Designing a minibinder for an Arabidopsis germin-like protein

The target is germin-like protein subfamily 1 member 1 from Arabidopsis thaliana: DPDPLQDYCVSPPPSSHQQIFLNGKLCKDPTQASVSDFSTSALSRPGNTKTKPFMINVTVTTTANLPGLNTVGLTMARLDFGGSGVVPPHVHPRASEVTVCLDGVLLVGFVDTSGRVFTQELHPGETFVFPKGLIHFLYNIDTVSSALAVSGLSSQNPGTQIVSLSSFISKPPFLVEVLKSAYDINGQDVARIRKSLEG

The starting design is a helical minibinder of 80 residues: SEIAEEIEEVMNSDLSDLQKLVKLFRLEKQLPKKFYDLLEEYRKSGSISEKFQKDLAEVLMDMLYVHSRIEEVIEEKESQ

A model of the two together, with the target as the first chain:
């Protein structure tokens, strides 16, 4: 008689026919859980930071690369910065974020709902909190040297809303003509921009 | 801010939803450069001055404001 274990809900393989749920999430049979469900090397290598315009790479843990993360209420991100790399102003609607700088120096900041800004340089080992739902950014102040940070986010699905053109370029089809007019570009430019933002 | 005032003028106008969107995106277009220019000024000065913080707050708030207004007009258009 298996006692239902509520300690975890490992995400099953995509082809699974499992009918076990925790908080509406599909779970692997807990008797089939293994140590490999709870570890990943997904964040162990630097990402490519030579992608314009931001010169950064963000690698995240997901239930795909870390099945044991399912229902845990957390995710982790590795942030690689090229010279002058920037994570542009954005919002995580469903999570707060705690970021530690591990290499290089980062200028970070957020704005609260009253319009007050909080900014700080983070040196290796220093940590900063971005409260849920607030616009924030991270910037590598060195034009040559790379920087590295790691963040924990308080949701397995934080969401990201970048407050820029890229937020709107994949929105409803009627926006294509608006974007062409506002930016003096053609449809091939819009398609090219959409493709580059997917990468 | 000056951009915030221009956004208000667009929202309060009798322009069509599509005309409002064109103008709002043109205003939004200016904000990334302002943000990057502030970052460059910071890099050169090396200090978090009162002026830097006021200018940074302004550009970030303008980004939120224009984004919100663009979403609002899109929702109006889609409801038609």
């Amino acid at each position: 008689d298996p006692d239902p274990l509520q300690d975890y809900c490992v995400s099953p393989p995509p082809s699974s026919h499992q009918q076990i749920f925790l908080n509406g999430k599909l779970c692997k049979d807990p008797t089939q859980a293994s140590v490999s469900d709870f570890s990943t090397s997904a964040l162990s290598r630097p990402g490519n930071t030579k992608t314009k315009p931001f010169m950064i790479n963000v690698t995240v843990t997901t239930t795909a690369n870390l099945p044991g993360l399912n229902t845990v209420g957390l995710t982790m991100a590795r942030l690689d910065f090229g010279g002058s790399g920037v994570v542009p102003p954005h919002v995580h609607p469903r999570a707060s974020e705690v970021t530690v700088c591990l290499d290089g120096v980062l200028l970070v900041g957020f704005v609260d709902t009253s319009g007050r800004v909080f900014t700080q340089e983070l040196h290796p080992g220093e940590t900063f909190v971005f409260p849920k739902g607030l616009i924030h950014f991270l910037y590598n102040i060195d034009t040559v040297s790379s920087a590295l940070a790691v963040s924990g986010l308080s949701s397995q699905n934080p969401g990201t809303q970048i407050v820029s053109l890229s937020s709107f370029i994949s929105k409803p089809p009627f926006l294509v003509e608006v974007l062409k007019s506002a930016y003096d570009i053609n449809g091939q430019d819009v398609a090219r921009i959409r493709k580059s933002l997917e990468g | 801010s000056e951009i915030a005032e221009e956004i208000e003028e667009v929202m309060n106008s009798d322009l069509s939803d599509l005309q409002k969107l064109v103008k709002l995106f043109r205003l939004e277009k200016q904000l990334p450069k302002k943000f990057y220019d502030l970052l460059e000024e910071y890099r050169k000065s090396g200090s978090i001055s009162e002026k830097f913080q006021k200018d940074l707050a302004e550009v970030l708030m303008d980004m939120l404001y224009v984004h919100s207004r663009i979403e609002e007009v899109i929702e109006e258009k889609e409801s038609q």

The site has two largely hydrophobic parts. One consists of target strands and loops carrying Pro89, Val111, Val117, Ile135 and Phe137, and the other of target helices carrying Phe168, Phe174, Val178 and Tyr183. The binder lays its second and third helices across both. Below, every residue numbered above 80 is the target's, and the rest are the binder's.

All structures and outcomes here are predicted by a model, and none is measured. Each trial makes replacements in the reference, the best design so far, which changes only when a trial improves on it.

Q: What happens with Arg43 to Ile in the second helix and Met61 to Val in the third?

A: Predicted affinity falls, so the starting design remains the reference. Ile43 lies against the target's Tyr139 and Ile141 instead of Thr143, while Val61 hardly reaches Val111 and Gly115, which methionine covers. Valine may be too short, though either replacement could be responsible.

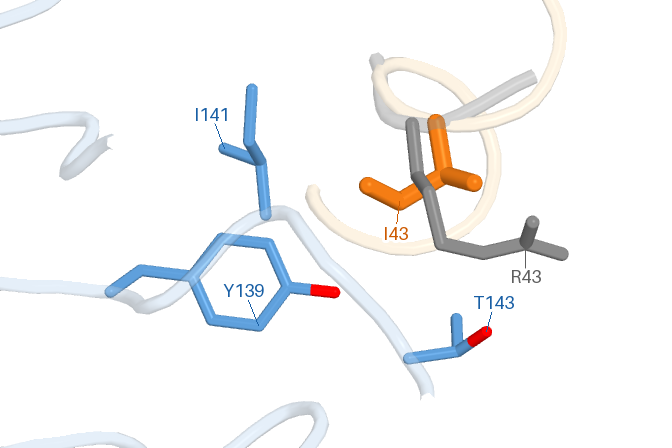
Arg43 to Ile, with the old side chain gray, the new one orange, and target Tyr139, Ile141 and Thr143 blue. Only one of the repeated predictions is pictured each time, with dashes for its possible hydrogen bonds; a bond that most other predictions lack is treated as absent in the text.

Q: How does the design fare with Glu28 to Leu in the second helix and Lys77 to Tyr in the third?

A: By the model it is about as likely to bind, and neither is kept. Position 28 trades contact with the target's Ser164 and a hydrogen bond to Tyr183 for hydrophobic contact with Phe168, perhaps an even exchange. Tyr77 rests on Phe174, as lysine does.

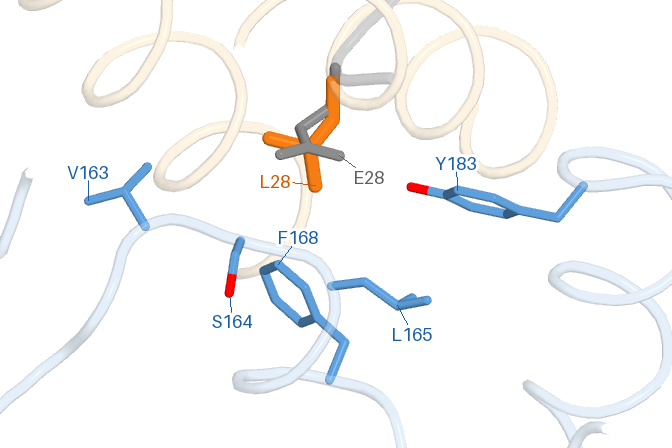
Glu28 to Leu, with target Ser164, Phe168 and Tyr183.

Q: What about Leu21 to Val in the second helix with Leu60 to Phe in the third?

A: Predicted affinity falls sharply, and both are dropped. Val21 still meets the target's Val178. Leu60 sits among Pro89, Val111, Ile135 and Phe137, and phenylalanine swaps Ile135 for Val117. A rigid ring may fit this hydrophobic patch poorly, but contacts around position 21 shift too, so the cause is uncertain.

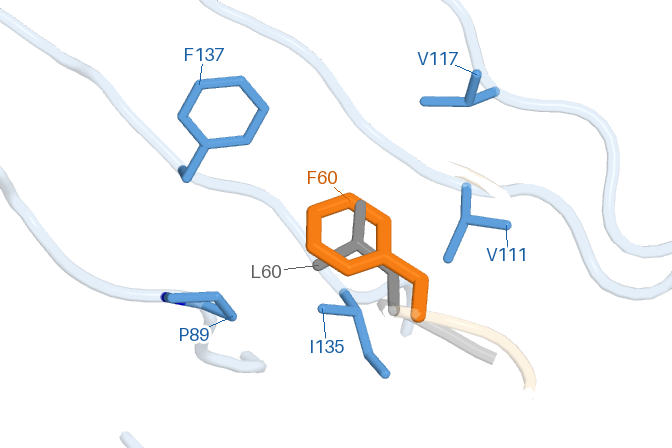
Leu60 to Phe, with target Pro89, Val111, Val117, Ile135 and Phe137.

Q: What follows from Leu18 to Phe and Arg43 to Tyr, at opposite ends of the second helix?

A: The design is far less likely to bind, by the model, and is set aside. In the reference, Leu18 touches the target's Phe174 and Arg43 touches Thr143. The variant cannot be placed reliably on the target, so its contacts offer no explanation.

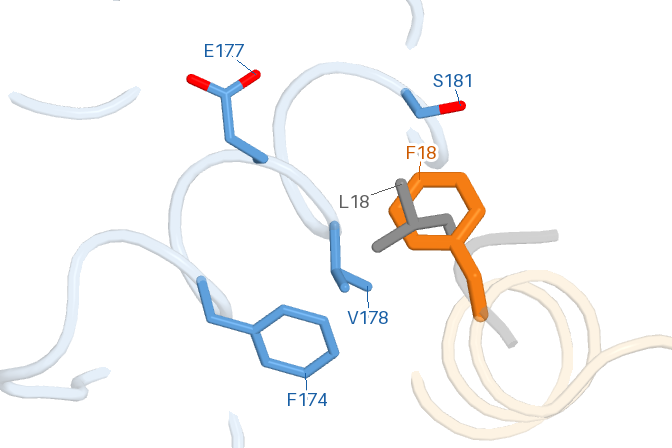
Leu18 to Phe, with target Phe174, Glu177, Val178 and Ser181.

Q: And Leu39 to Tyr in the second helix, together with Leu60 to Val?

A: There is a large fall in predicted affinity, and the reference stands. The leucines cover neighbouring target surface, Leu39 at Tyr139 and Leu60 around Phe137. No trustworthy arrangement emerges for the variant. Position 60 may need leucine's shape, although neither replacement there is tested alone.

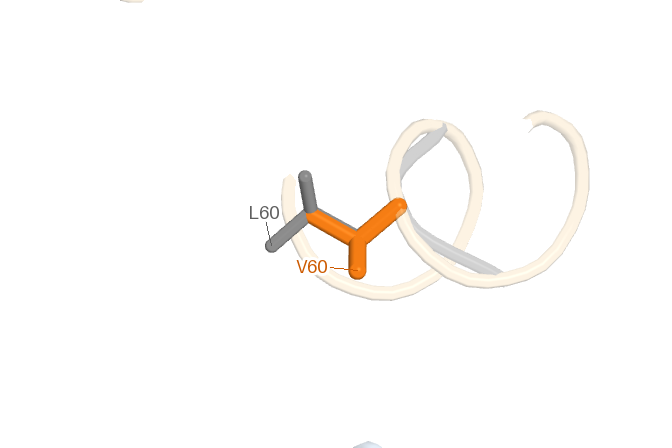
Leu60 to Val, with the old binder laid onto the new pose and no target residue near enough to draw.

Q: What does Ala57 to Tyr, in the third helix, do alone?

A: It makes the design less likely to bind, by the model, so alanine stays. Tyrosine adds the target's Val111 and Gly115 to alanine's contact with Val117, but elsewhere Phe25 loses Phe168 and Glu28 loses its hydrogen bond to Tyr183. The bulky ring probably nudges the binder out of position.

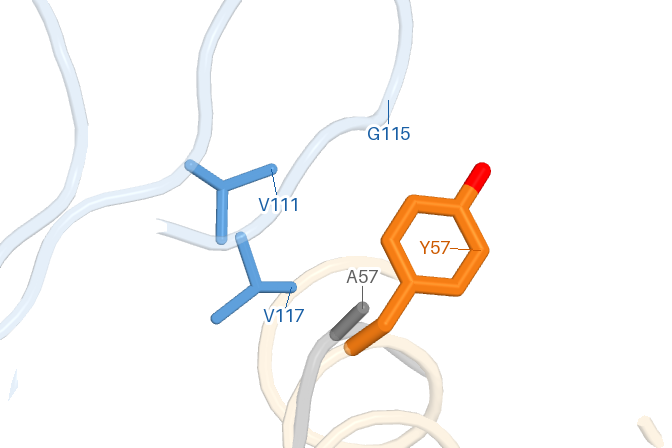
Ala57 to Tyr, with target Val111, Gly115 and Val117.

Q: What comes of Met61 to Gln and His67 to Tyr, both in the third helix?

A: Predicted affinity rises slightly, and this becomes the reference. Glutamine, similar in length to methionine, keeps contact with the target's Val111 and Gly115. Tyr67 retains histidine's partners, Val163 and Phe168, and also reaches Gln161. That extra reach may help, but the gain belongs to the pair.

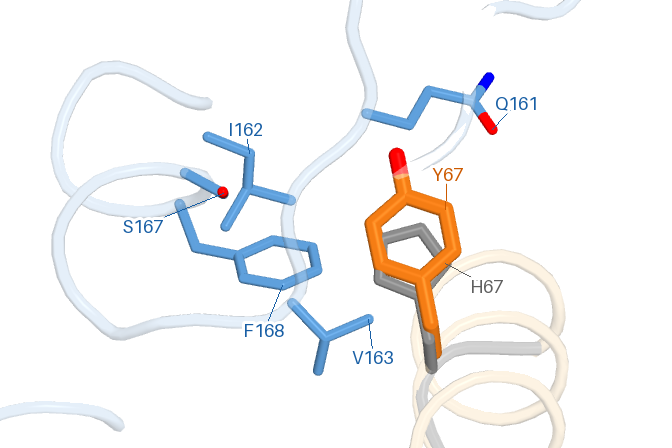
His67 to Tyr, with target Gln161, Val163 and Phe168.

Q: How about Phe25 to Ile in the second helix, with Lys77 to Tyr?

A: By the model, the design is probably less likely to bind, and it is not kept. Ile25 holds on to the target's Leu179 and Tyr183 but exchanges Phe168 and Val178 for Leu165 and Ala182, and Arg26 loses its hydrogen bond to Ser181. Tyr77 stays on Phe174, so the rearrangement around position 25 seems the likelier cause.

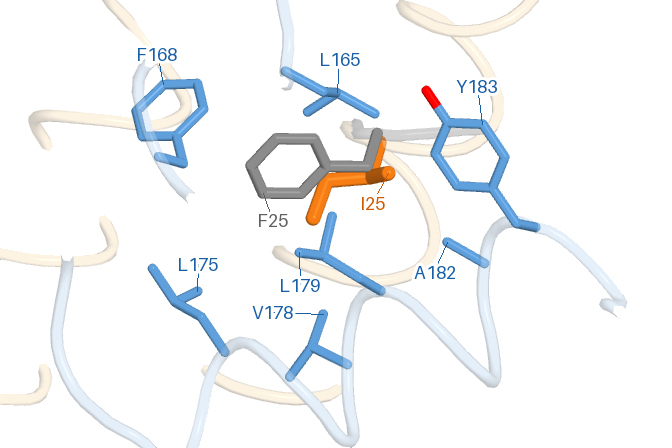
Phe25 to Ile, with target Leu165, Phe168, Val178, Leu179 and Tyr183.

Q: What is the effect of Pro32 to Glu in the second helix and Ile48 to Met in the following loop?

A: The design is slightly more likely to bind, by the model, and both enter the reference. Proline has no lasting target contact here, whereas Glu32 touches Ser164 and hydrogen bonds to the backbone of Leu165. The longer Met48 keeps Thr119 and adds Gln120. Either could contribute, and removing a proline may also steady the helix.

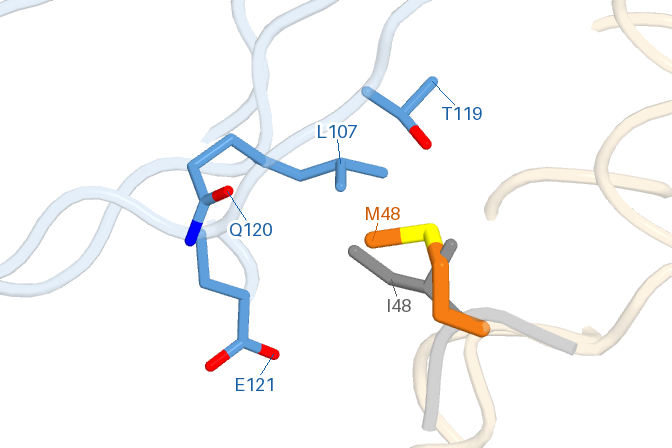
Ile48 to Met, with target Leu107, Thr119, Gln120 and Glu121.

Q: What happens with Tyr42 to Lys in the second helix and Gln61 to Ser?

A: Predicted affinity falls, and both are discarded. Tyr42 lies against the target's Leu107, Ile141 and Glu121 and hydrogen bonds to that glutamate. Lysine forms a salt bridge with Glu121 but gives up the packing, while Ser61 only grazes Val111 and Gly115. The charge pair apparently cannot repay these losses.

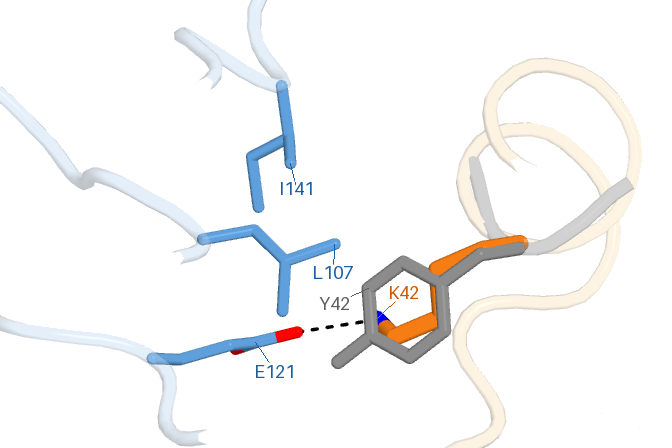
Tyr42 to Lys, with target Leu107, Glu121 and Ile141.

Q: And with Ala57 to Met and Tyr67 to Glu?

A: This variant is less likely to bind, by the model, so the reference holds. Met57 touches only the target's Val117, as alanine does. Glu67 keeps Val163 and gains a hydrogen bond to Ser166, but leaves Phe168. Bulk at 57 or a negative charge beside hydrophobic surface at 67 could account for the result.

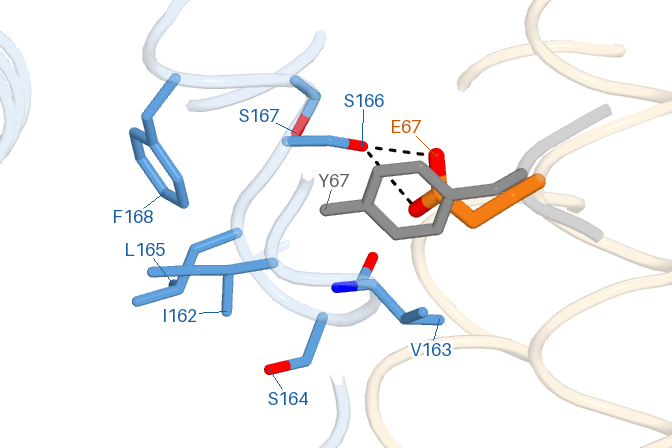
Tyr67 to Glu, with target Val163, Ser166 and Phe168.

Q: What does Glu28 to Leu do on its own?

A: Predicted affinity rises, and Leu28 joins the reference. A hydrogen bond to the target's Tyr183 gives way to packing against Ser164. Leucine may be easier to bury than glutamate, and it removes a like charge one turn from Glu32. The earlier trial with Leu28 has proline at 32, which may be why it shows no gain.

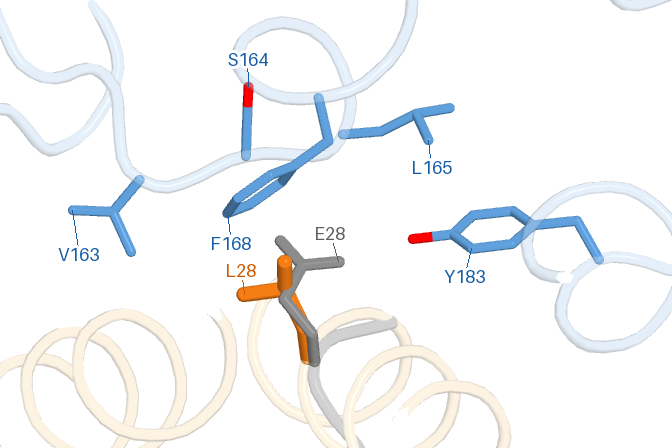
Glu28 to Leu, with target Val163, Ser164, Leu165 and Tyr183.

Q: How do Gln19 to Glu and Phe25 to Val, both in the second helix, fare?

A: Predicted affinity holds about level, and neither is adopted. Position 19 has no regular target partner in either form. Val25 keeps Val178 and meets Leu165 and Ala182 in place of Phe168, Leu179 and Tyr183. This region seems able to repack around a smaller hydrophobic side chain.

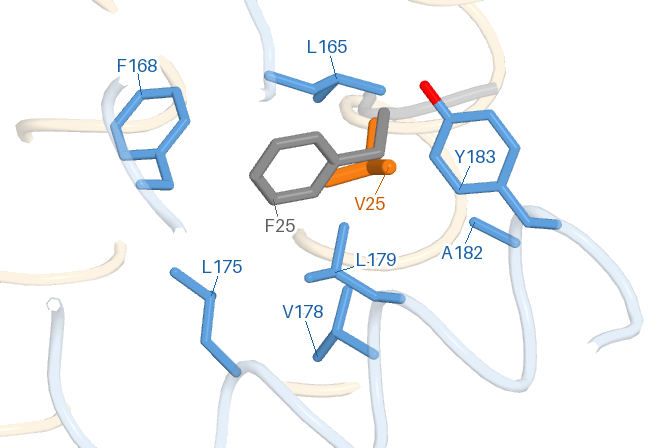
Phe25 to Val, with target Leu165, Phe168, Val178 and Ala182.

Q: What about Glu8 to Asp in the first helix and Glu71 to Asn in the third?

A: By the model, the design is a little more likely to bind, and both are carried forward. Position 8 makes no steady contact with the target, and position 71 merely brushes Phe168 before and after. The contacts do not explain the gain.

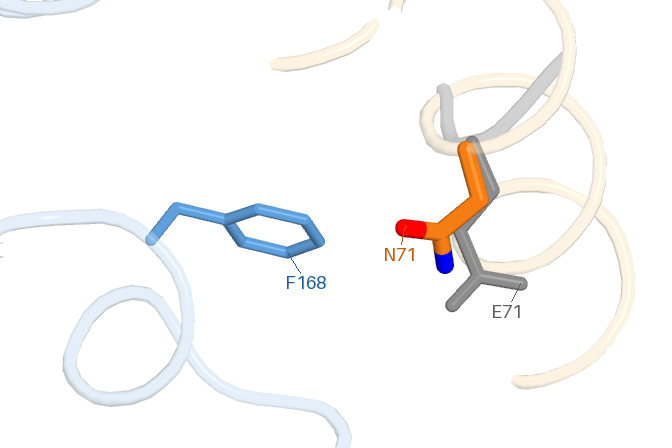
Glu71 to Asn, with target Phe168.

Q: What follows from Glu5 to Arg in the first helix and Asp17 to Leu in the second?

A: Predicted affinity is essentially unchanged, as is the reference. Neither position consistently touches the target, before or after, which may be why such different chemistry matters so little.

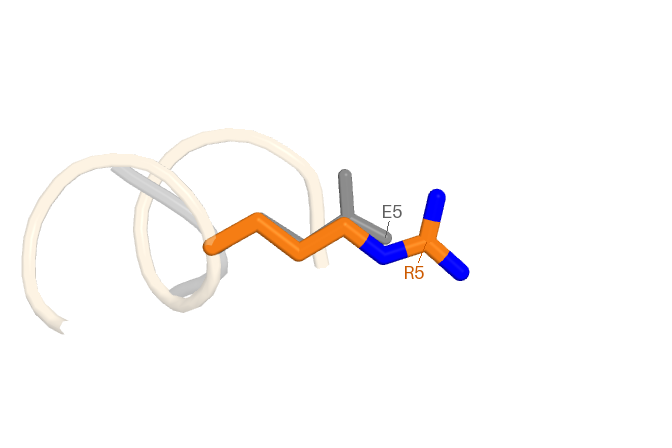
Glu5 to Arg, with no target residue close enough to show.

Q: What if Phe25 to Val is paired with Lys77 to Tyr?

A: The design is about as likely to bind, by the model, and the pair is left out. Val25 touches only the target's Leu165, giving up phenylalanine's broad contact, while Tyr77 remains on Phe174. Leu21 picks up Phe174 and Leu175, possibly compensating.

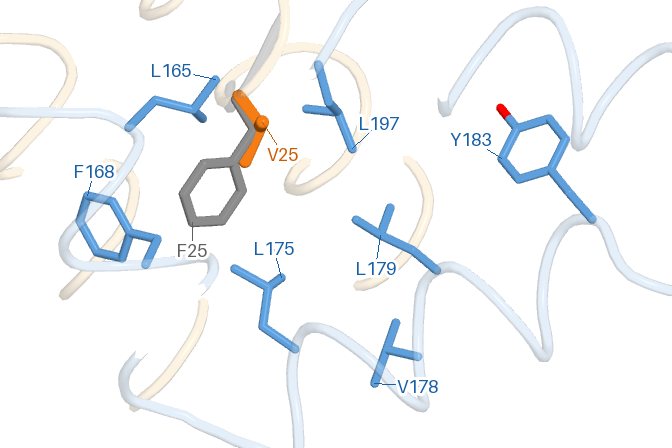
Phe25 to Val, with target Leu165, Phe168, Leu175 and Tyr183.

Q: And Lys77 to Tyr by itself?

A: Predicted affinity hardly moves, so lysine stays. Both side chains lie against the target's Phe174, suggesting that lysine's hydrocarbon stem serves as well as a ring here.

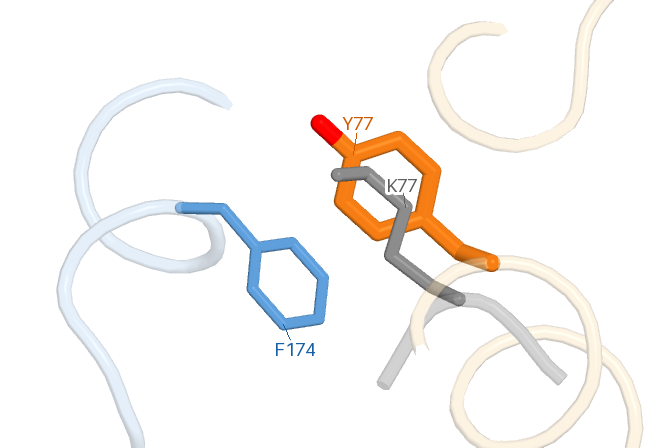
Lys77 to Tyr, with target Phe174.

Q: What comes of Glu32 to Pro with Tyr67 to Arg?

A: By the model, binding is about equally likely, and the reference stands. Proline now touches the target's Ser164, as glutamate does. Arg67 keeps Val163 and loses Phe168, but hydrogen bonds to Gln161 and Ser166. Those bonds may substitute for the ring's packing, though the two replacements could also offset each other.

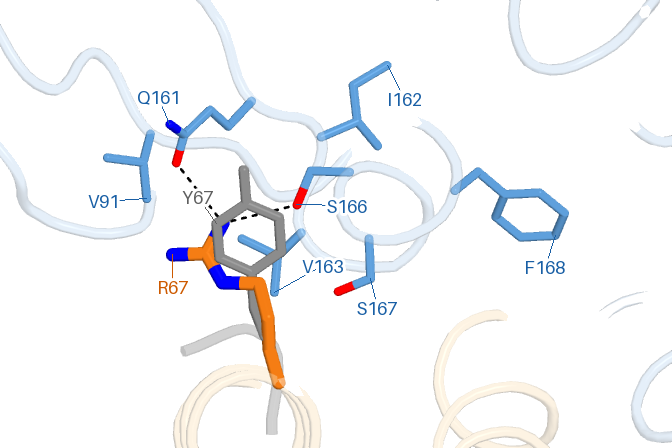
Tyr67 to Arg, with target Gln161, Val163, Ser166 and Phe168.

The best design carries Glu8 to Asp, Glu28 to Leu, Pro32 to Glu, Ile48 to Met, Met61 to Gln, His67 to Tyr and Glu71 to Asn. By the model it is far more likely to bind than the start, and its interface is predicted with confidence.

Its sequence is: SEIAEEIDEVMNSDLSDLQKLVKLFRLLKQLEKKFYDLLEEYRKSGSMSEKFQKDLAEVLQDMLYVYSRINEVIEEKESQ

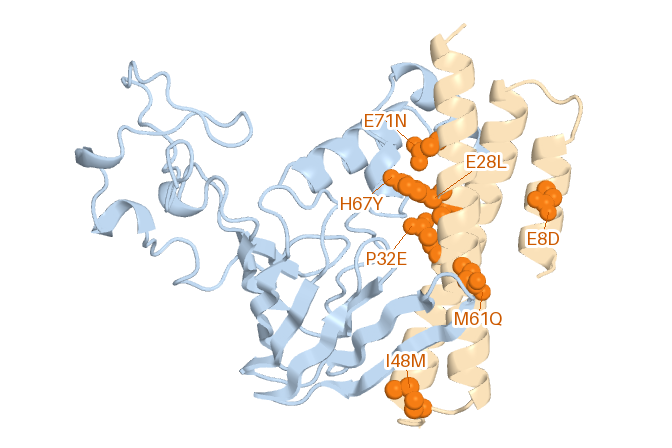
The final complex, with the target pale blue, the binder pale orange and the side chains that differ from the start as orange spheres.

Against the target's strands and loops, the predictions favor a close hydrophobic fit from binder Phe35, Leu39, Leu56, Leu60 and Leu64, with Tyr42 supplying both packing and a hydrogen bond. They favor a small residue at 57 and, judging from paired replacements, methionine at 48 and enough length at 61 to reach Val111 and Gly115.

Against the target's helices and the adjoining loop, binder Leu18, Leu21, Val22, Phe25, Ile70 and Ile74 carry the packing, although valine is tolerated at 25. The clearest single preference is leucine over glutamate at 28, seen with Glu32 present. Position 67 appears to accept tyrosine or arginine, both able to reach Gln161, and a ring at 77 adds nothing evident.

The predictions weigh against bulk at 57. Less certainly, because these replacements come in pairs, they also weigh against resizing Leu60, shortening 61, lysine at 42, glutamate at 67, and aromatic rings at 18, 39 or 43.